Researcher: The target is a bacterial VOC family protein, with this sequence: MRNQPEQNTVKGRIGSINHLRLTVTDIPTAERFYSPLMRFMGYELSGREKDRLAWVKRSGSGVFWLILSAARRDREPARHDLLSPGFHHLAWNADDRDQVDELYRLLVESGATVLDAPAEYDYEPGYYAVFFTDPDGMKLEFVHVPERLRSI

The starting minibinder is: GNGGESPEALIRRLRSHRRSVLKLAREIPAEKTLIKFSKVLLATYRRYYREAESADFRRRVRAELDRLVRELRAAGRTELADVAARVLD

The predicted pose of the binder on its target:
Amino acid sequence: MRNQPEQNTVKGRIGSINHLRLTVTDIPTAERFYSPLMRFMGYELSGREKDRLAWVKRSGSGVFWLILSAARRDREPARHDLLSPGFHHLAWNADDRDQVDELYRLLVESGATVLDAPAEYDYEPGYYAVFFTDPDGMKLEFVHVPERLRSI
Amino acid sequence: GNGGESPEALIRRLRSHRRSVLKLAREIPAEKTLIKFSKVLLATYRRYYREAESADFRRRVRAELDRLVRELRAAGRTELADVAARVLD
């Protein structure tokens, strides 16, 4: 067959998430938490200012930034409340279960707050995740989803 | 209550935690390090126990912890087993 179907035209950018921007109480405290986490996941520091941090990850034709901005200093600081409307949590992908266990050990060694240690969840067969928080109570997740889903 | 998750789902999660603690027990020879990494997993049993909406669910959580304790003793990890045995005290 000489004619190829149009399956080779890849449109990868519409609807993909370009960045997430979080407000944090204290940039130095957030930097101590996020820098090793972002490095573990293969991000590169792309911006470092008094009131702002940014990391970027490039993969294939995609790019994503995590951006942290300083909270207002003229108000009493508040912990994040994931049960109010707004941000509930953010999840990153792991290549395998061992990476989830490895991040868990990094979190414990660094004194981070781990909400749920690595476990399987019924959301999908083999769904394996760790849940933790940043210094302000932003809920975060690192998850492996088995390869079976790729064969669809 | 625990809103959004069934008692059965929570028990399955504790069983996954039990498997994780046993994996750590095989992989980490130093007892202090093993206990340090196991603390978060064990704290989940305490949290589910304290937040339980029924006496039956509390009993099931204790039964899952007792099973973990027995398996840790069988694996020769007596100090961690003793720590686990007191988690709900």
């Amino acid at each position: 067959m000489r004619n190829q179907p149009e399956q080779n035209t890849v449109k990868g950018r519409i609807g993909s998430i370009n960045h997430l921007r979080l407000t944090v109480t204290d940039i130095p405290t957030a930097e101590r938490f996020y820098s090793p986490l972002m490095r573990f996941m293969g991000y590169e520091l792309s911006g470092r200012e008094k009131d702002r941090l940014a990391w970027v990850k490039r993969s294939g034709s995609g790019v994503f930034w995590l951006i942290l901005s300083a909270a207002r200093r003229d108000r009493e600081p508040a912990r994040h409340d994931l049960l109010s409307p707004g941000f509930h949590h953010l999840a990153w992908n792991a290549d395998d279960r061992d990476q989830v266990d490895e991040l868990y050990r990094l979190l414990v060694e660094s004194g981070a707050t781990v909400l749920d240690a690595p476990a399987e969840y019924d959301y999908e067969p083999g769904y394996y995740a760790v849940f933790f928080t940043d210094p302000d109570g932003m809920k975060l997740e690192f998850v492996h989803v088995p390869e079976r889903l790729r064969s669809i | 209550g625990n809103g959004g998750e069934s008692p059965e789902a929570l028990i399955r999660r504790l069983r996954s935690h039990r498997r994780s603690v046993l994996k750590l027990a095989r992989e980490i020879p130093a007892e202090k390090t093993l206990i340090k990494f196991s603390k978060v997993l064990l704290a989940t049993y305490r949290r589910y126990y304290r937040e339980a909406e029924s006496a039956d669910f509390r009993r099931r959580v204790r039964a899952e912890l007792d099973r973990l304790v027995r398996e840790l003793r069988a694996a020769g990890r007596t100090e961690l087993a003793d720590v686990a045995a007191r988690v709900l005290d």

Modeller: Nothing here comes from an assay; the structures and all effects on binding are computed predictions.

Researcher: The binder's Arg47, in helix 2, forms a salt bridge with the target's Asp116. Is Arg47Leu predicted to weaken or strengthen binding?

Modeller: To weaken it, and the variant finds no reliable pose. Leucine cannot pair with a carboxylate, so the lost salt bridge is the likely cause. The starting sequence remains the working design.

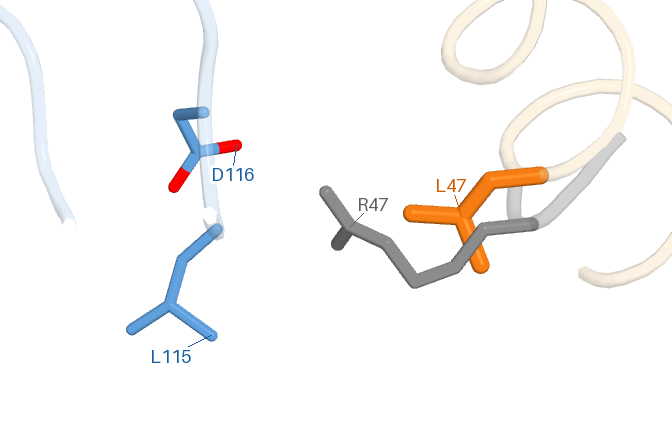
Arg47Leu is shown near Leu115 and Asp116, with the old side chain gray, the new one orange and the target's residues blue. Only one of the repeated predictions is pictured each time, with dashes for its possible hydrogen bonds; the text counts only contacts that most of the models share.

Researcher: Phe37, also in helix 2, lies against the target's Arg105, Val108 and Glu109, with a backbone hydrogen bond to Tyr104. Is Phe37Leu an upgrade or a downgrade?

Modeller: Neither; it is a predicted sideways move, so Phe37 stays. Leucine keeps those contacts except the one with Glu109, while the binder's Gly1 and Asn2 pick up the target's Asp116 and Tyr123. A smaller hydrophobic side chain apparently covers enough of the patch.

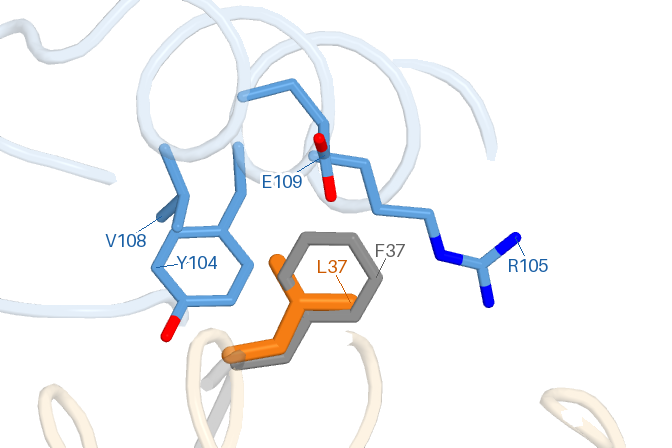
Phe37Leu is shown with the target's Tyr104, Arg105, Val108 and Glu109.

Researcher: If we swap in Phe37Tyr against that same patch, does the binder hold on any differently?

Modeller: Yes, it is predicted to hold on better. The ring keeps its contacts and adds a hydrogen bond to the target's Glu109, which also gains a salt bridge from the binder's Lys36. The hydroxyl probably suits the polar rim of this patch. Tyr37 joins the working design.

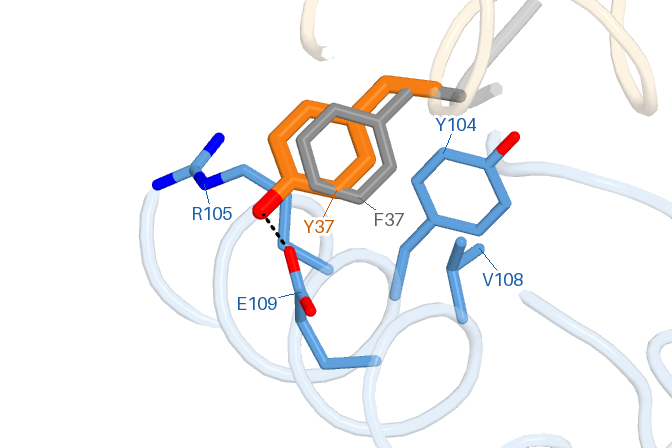
Phe37Tyr is shown with the target's Tyr104, Arg105, Val108 and Glu109.

Researcher: Besides that salt bridge, Lys36 rests against the target's Val108. Does Lys36Val make this a weaker binder?

Modeller: Yes, weaker in the prediction, with no dependable placement on the target. Valine is short and uncharged, so it presumably cannot replace lysine's reach toward Glu109. Lys36 stays.

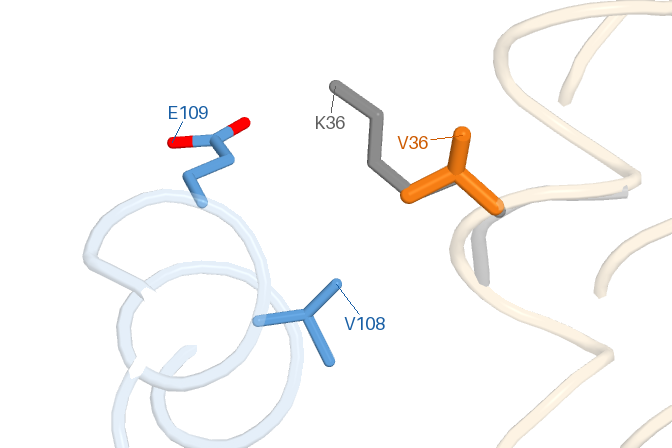
Lys36Val is shown with the target's Val108 and Glu109.

Researcher: Does Lys36Glu, beside the same Val108 and Glu109, weaken or strengthen binding?

Modeller: It greatly weakens predicted binding, again without a trustworthy pose, and is dropped. Valine only removes the attraction to Glu109, whereas glutamate probably turns it into repulsion, which fits the larger loss.

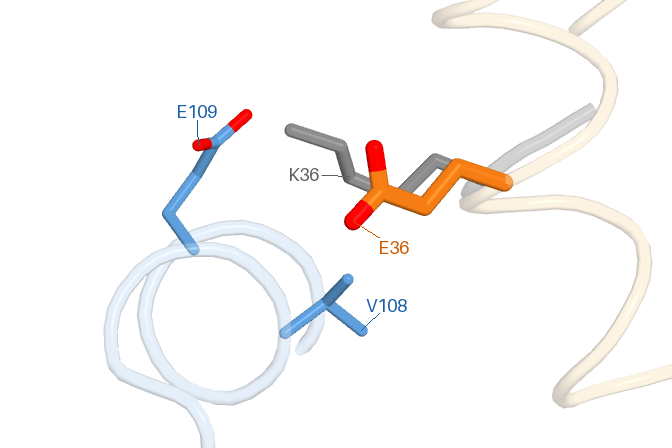
Lys36Glu, laid onto the earlier design's pose, is shown with the target's Val108 and Glu109.

Researcher: Consider Lys23Glu, Leu24Tyr and Tyr37Trp together. In helix 1, Lys23 grazes the target's Asp98 and Asp101, and Leu24 grazes Arg105; Tyr37 occupies the patch from Tyr104 to Glu109. Upgrade or downgrade?

Modeller: A large predicted downgrade, with no clear binding position, so none is kept. Glu23 would bring negative charge near the aspartates, Tyr24 adds bulk, and Trp37 gives up the hydroxyl. Any of these could contribute, and this variant cannot separate them.

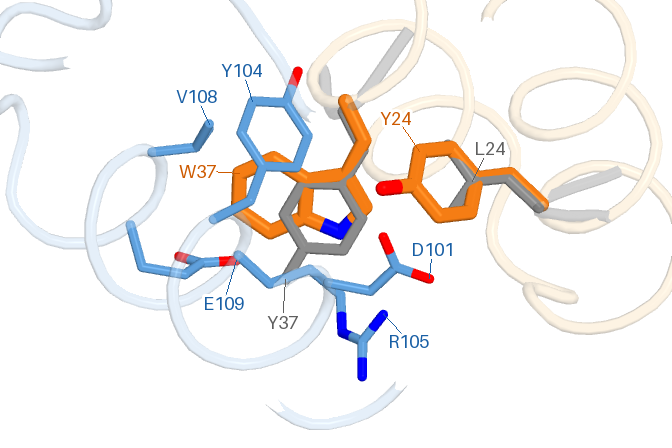
Tyr37Trp and Leu24Tyr, laid onto the earlier design's pose, are shown with the target's Asp101, Tyr104, Arg105, Val108 and Glu109.

Researcher: Leu41, in helix 2, touches the target's Ala117. With Leu41Tyr, does the binder hold on any differently?

Modeller: Yes, its predicted hold is far better. Tyrosine keeps Ala117 and also reaches the target's Tyr104. The larger ring likely fills space that leucine leaves open, spanning the gap between the target's helix and its loop. Tyr41 enters the working design.

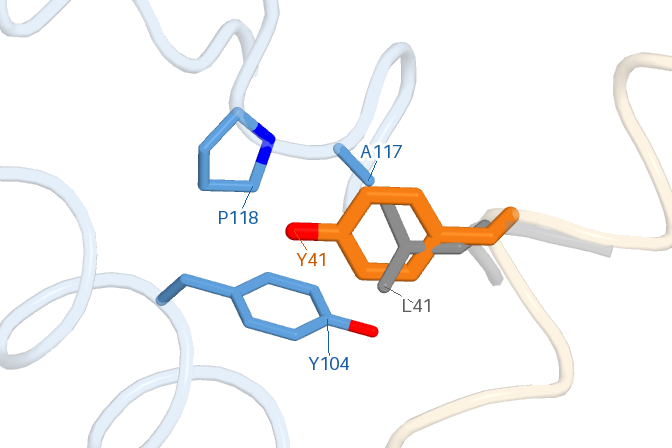
Leu41Tyr is shown with the target's Tyr104, Ala117 and Pro118.

Researcher: Gly1, at the tip of the binder's opening loop, only brushes the target's Lys139. Does Gly1His make it a weaker binder?

Modeller: No, predicted binding is essentially unchanged. His1 makes a backbone hydrogen bond to the target's Tyr123, but a contact from a presumably mobile chain end may be worth little. Gly1 stays.

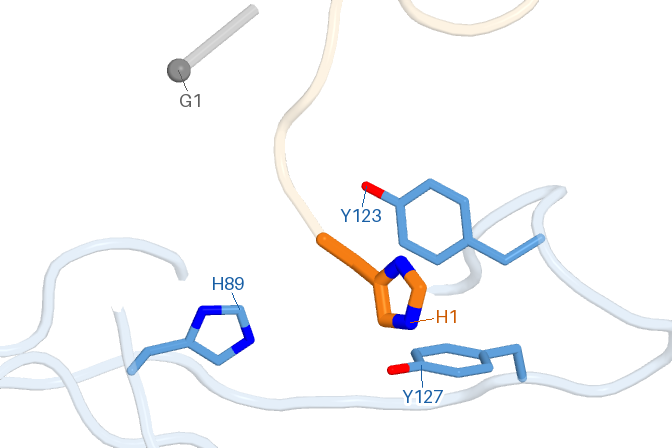
Gly1His, with the old binder laid onto the new pose, is shown with the target's His89, Tyr123 and Tyr127.

Researcher: Leu10, in helix 1, has no lasting contact with the target. Does Leu10Arg weaken or strengthen binding?

Modeller: Neither; the prediction is steady, and the mutation is not kept. Arg10 makes no lasting contact either, which probably explains it. The binder's Gly1 and Asn2 gain hydrogen bonds to the target's Tyr123 and Asp116, to no evident benefit.

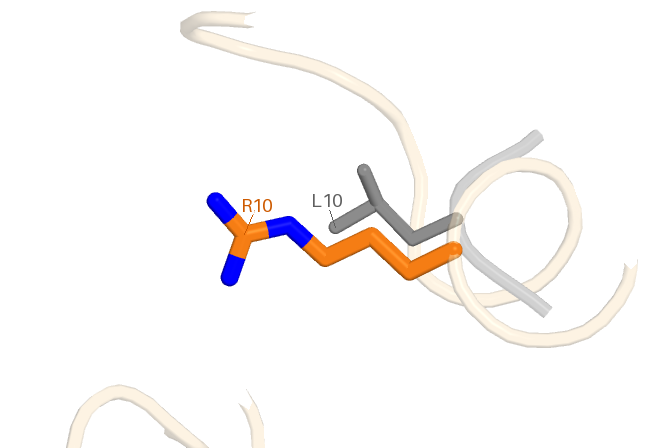
Leu10Arg is shown with no target residue close enough to be drawn.

Researcher: Arg47 still pairs with the target's Asp116. With Tyr37 and Tyr41 in place, is Arg47Leu an upgrade or a downgrade?

Modeller: A predicted downgrade. This time the binder has a pose, but Leu47 makes no persistent contact in it. The salt bridge seems to matter even with better packing elsewhere, so Arg47 stays.

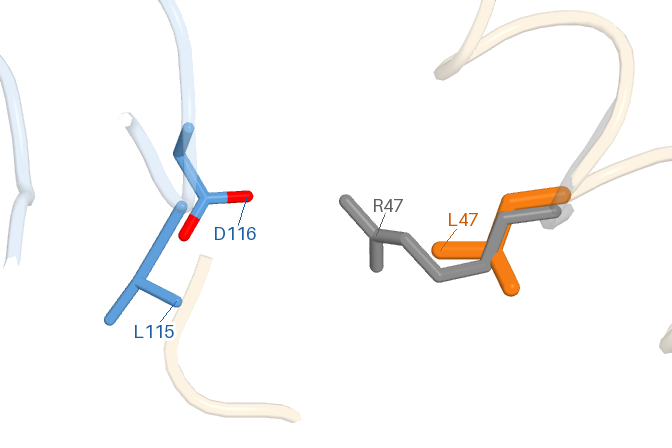
Arg47Leu is shown with the target's Leu115 and Asp116.

Researcher: Tyr37 covers the target's Arg105 and Val108 and hydrogen-bonds to Tyr104 and Glu109. Does Tyr37Glu change the binder's hold?

Modeller: Yes, it is predicted to lose much of its hold, and no convincing pose emerges. Phenylalanine, leucine and tyrosine all offer this patch a hydrophobic surface. Glutamate offers little, and likely repels Glu109 despite the nearby Arg105. Tyr37 stays.

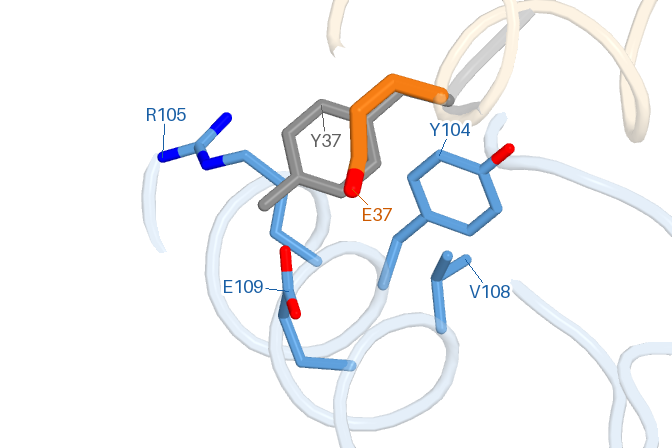
Tyr37Glu, laid onto the earlier design's pose, is shown with the target's Tyr104, Arg105, Val108 and Glu109.

Researcher: Arg13, in helix 1, lies along the target's Ala119 and Tyr121 and hydrogen-bonds to the backbone of Glu120. Does Arg13Phe make a weaker binder?

Modeller: Yes, far weaker by prediction, and its placement becomes uncertain. Arginine combines a flexible stem for packing with a tip that donates hydrogen bonds. A rigid ring without a donor probably cannot do both jobs, so Arg13 stays.

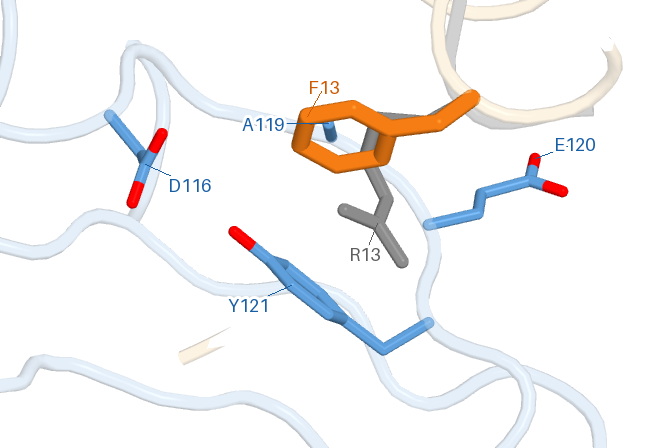
Arg13Phe is shown with the target's Asp116, Ala119, Glu120 and Tyr121.

Researcher: Take Gly1His, Ser20Gly and Val40Asp together. Gly1 brushes the target's Lys139, Ser20 in helix 1 skims Pro118 and Tyr128, and Val40 in helix 2 sits against Tyr104, Val114 and Ala117. Do they weaken or strengthen binding?

Modeller: They strengthen predicted binding, and all three enter the working design. His1 rests on the target's Phe131, and Gly20 has no stable contact. Asp40 loses Ala117 but still touches Val114 and Tyr104, now hydrogen-bonding to the latter. The binder's Lys23 also gains a salt bridge with Asp101, and its Tyr41 reaches Pro118. A carboxylate could suit Tyr104's hydroxyl, but no single mutation can take the credit; Gly1His alone is neutral in the earlier variant.

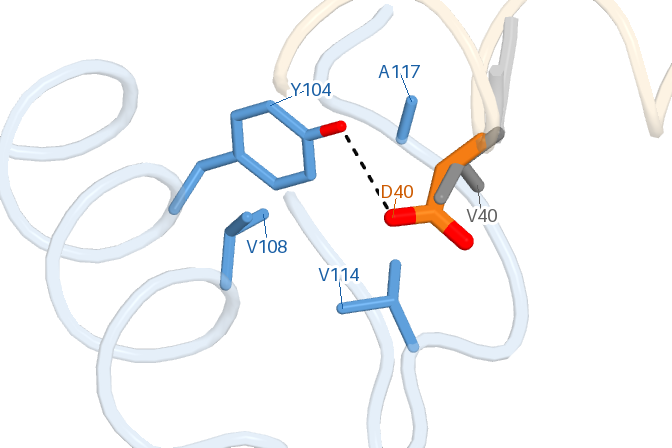
Val40Asp is shown with the target's Tyr104, Val108, Val114 and Ala117.

Researcher: His17, in helix 1, rests on the target's Ala119. Is His17Ile an upgrade or a downgrade?

Modeller: A steep downgrade in the prediction, so His17 stays. Isoleucine still touches Ala119, while the binder's Ser16 loses that contact and its Ala9 meets the target's Asp122. These small shifts don't explain so large a loss.

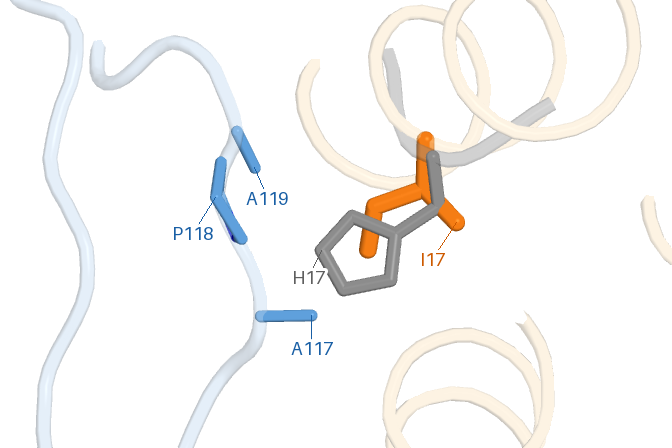
His17Ile is shown with the target's Ala117, Pro118 and Ala119.

Researcher: Arg13 still meets the target's Ala119, Tyr121 and Glu120 backbone. If we swap in Arg13Glu, is the hold any different?

Modeller: Yes, the predicted hold is much poorer, with no reliable pose, and Arg13 stays. Like phenylalanine, glutamate cannot donate the hydrogen bond. It also brings negative charge to an acidic loop, which likely hurts as well.

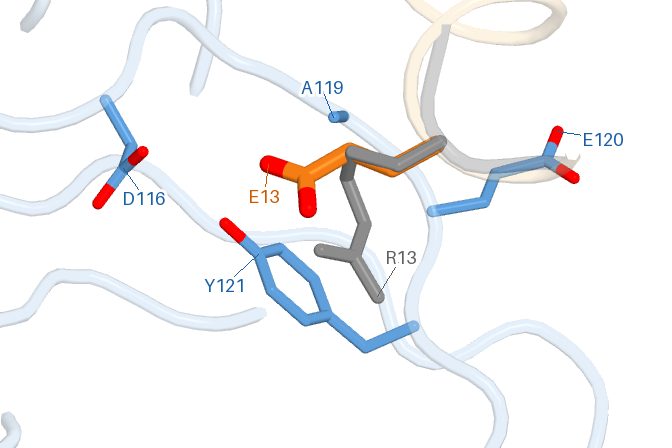
Arg13Glu, laid onto the earlier design's pose, is shown with the target's Asp116, Ala119, Glu120 and Tyr121.

Researcher: Its neighbour Arg12 forms a salt bridge with the target's Asp122. Does Arg12Ser make a weaker binder?

Modeller: No, predicted binding is about the same, and the working design keeps Arg12. Serine makes no lasting contact, so this salt bridge appears dispensable, unlike Arg47's. It may be exposed to water, where charge pairs often add little.

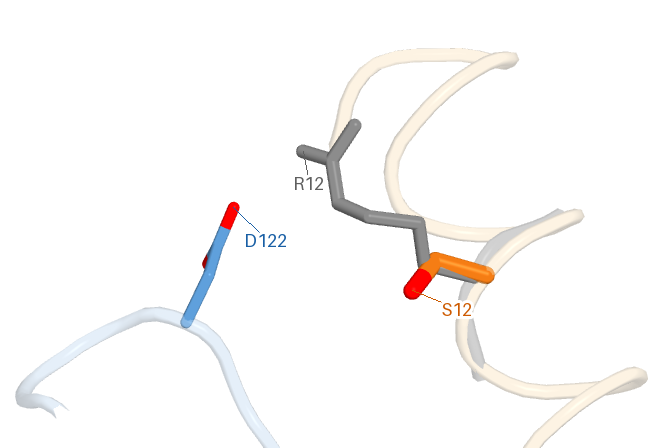
Arg12Ser is shown with the target's Asp122.

Researcher: Ser16, in helix 1, touches the target's Ala119 and Glu120 and hydrogen-bonds to the Glu120 backbone. Does Ser16Val weaken or strengthen binding?

Modeller: It weakens predicted binding. Valine still touches Glu120 but loses Ala119 and the hydrogen bond, and the binder's Arg19 loses its salt bridge with Glu120. A small side chain with a hydroxyl probably fits best this close to the loop. Ser16 stays.

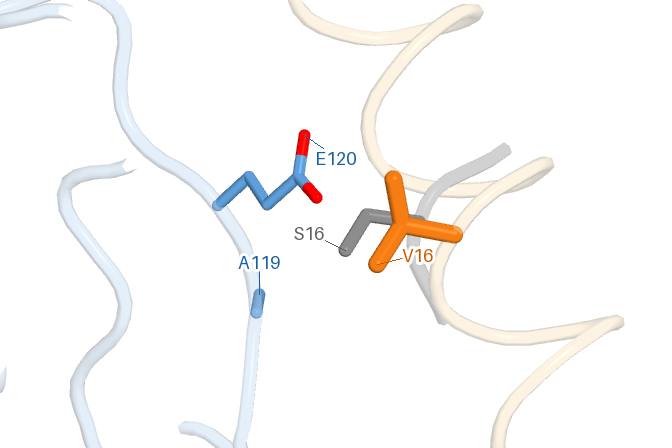
Ser16Val is shown with the target's Ala119 and Glu120.

Researcher: His1 rests on the target's Phe131, His17 on Ala119, and Tyr37 on the patch from Tyr104 to Glu109. Is combining His1Val, His17Tyr and Tyr37Phe an upgrade or a downgrade?

Modeller: A large predicted downgrade, without a credible pose, so none is kept. Phe37 gives up the hydroxyl that helps earlier, and Tyr17 may crowd a position already sensitive to change, but the blame cannot be divided among the three.

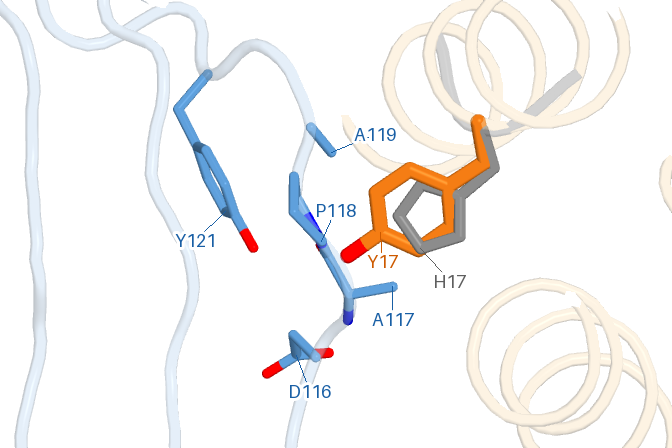
His17Tyr, laid onto the earlier design's pose, is shown with the target's Asp116, Ala117, Pro118, Ala119 and Tyr121.

Researcher: Which design comes out best overall?

Modeller: The one carrying Gly1His, Ser20Gly, Phe37Tyr, Val40Asp and Leu41Tyr. It is predicted to bind far better than the start, with a confidently modelled interface. Its sequence is: HNGGESPEALIRRLRSHRRGVLKLAREIPAEKTLIKYSKDYLATYRRYYREAESADFRRRVRAELDRLVRELRAAGRTELADVAARVLD

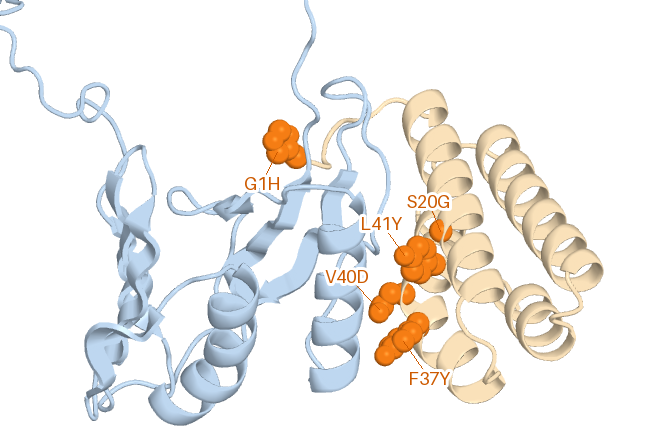
The whole final complex is shown with the target pale blue, the binder pale orange and the side chains that differ from the start as orange spheres.

Researcher: What does this target want from a binder?

Modeller: On the binder's helix 2, the predictions favor tyrosine at 41, spanning the target's Tyr104, Ala117 and Pro118, and tyrosine at 37, covering Arg105 and Val108 while hydrogen-bonding to Glu109. They also favor long, positive side chains at 36 and 47, facing Glu109 and Asp116. Asp40 fits beside Tyr104, though its own contribution is unresolved.

On helix 1, they favor hydrogen-bond donors to the target's Glu120 backbone, namely arginine at 13 and a small serine at 16, with histidine at 17 against Ala119. Positions 1, 10 and 12 look more forgiving.

The predictions argue against glutamate at 13, 36 or 37, all near acidic target residues. They also disfavor trading the polar side chains at 13, 16, 17, 36 or 47 for purely hydrophobic ones.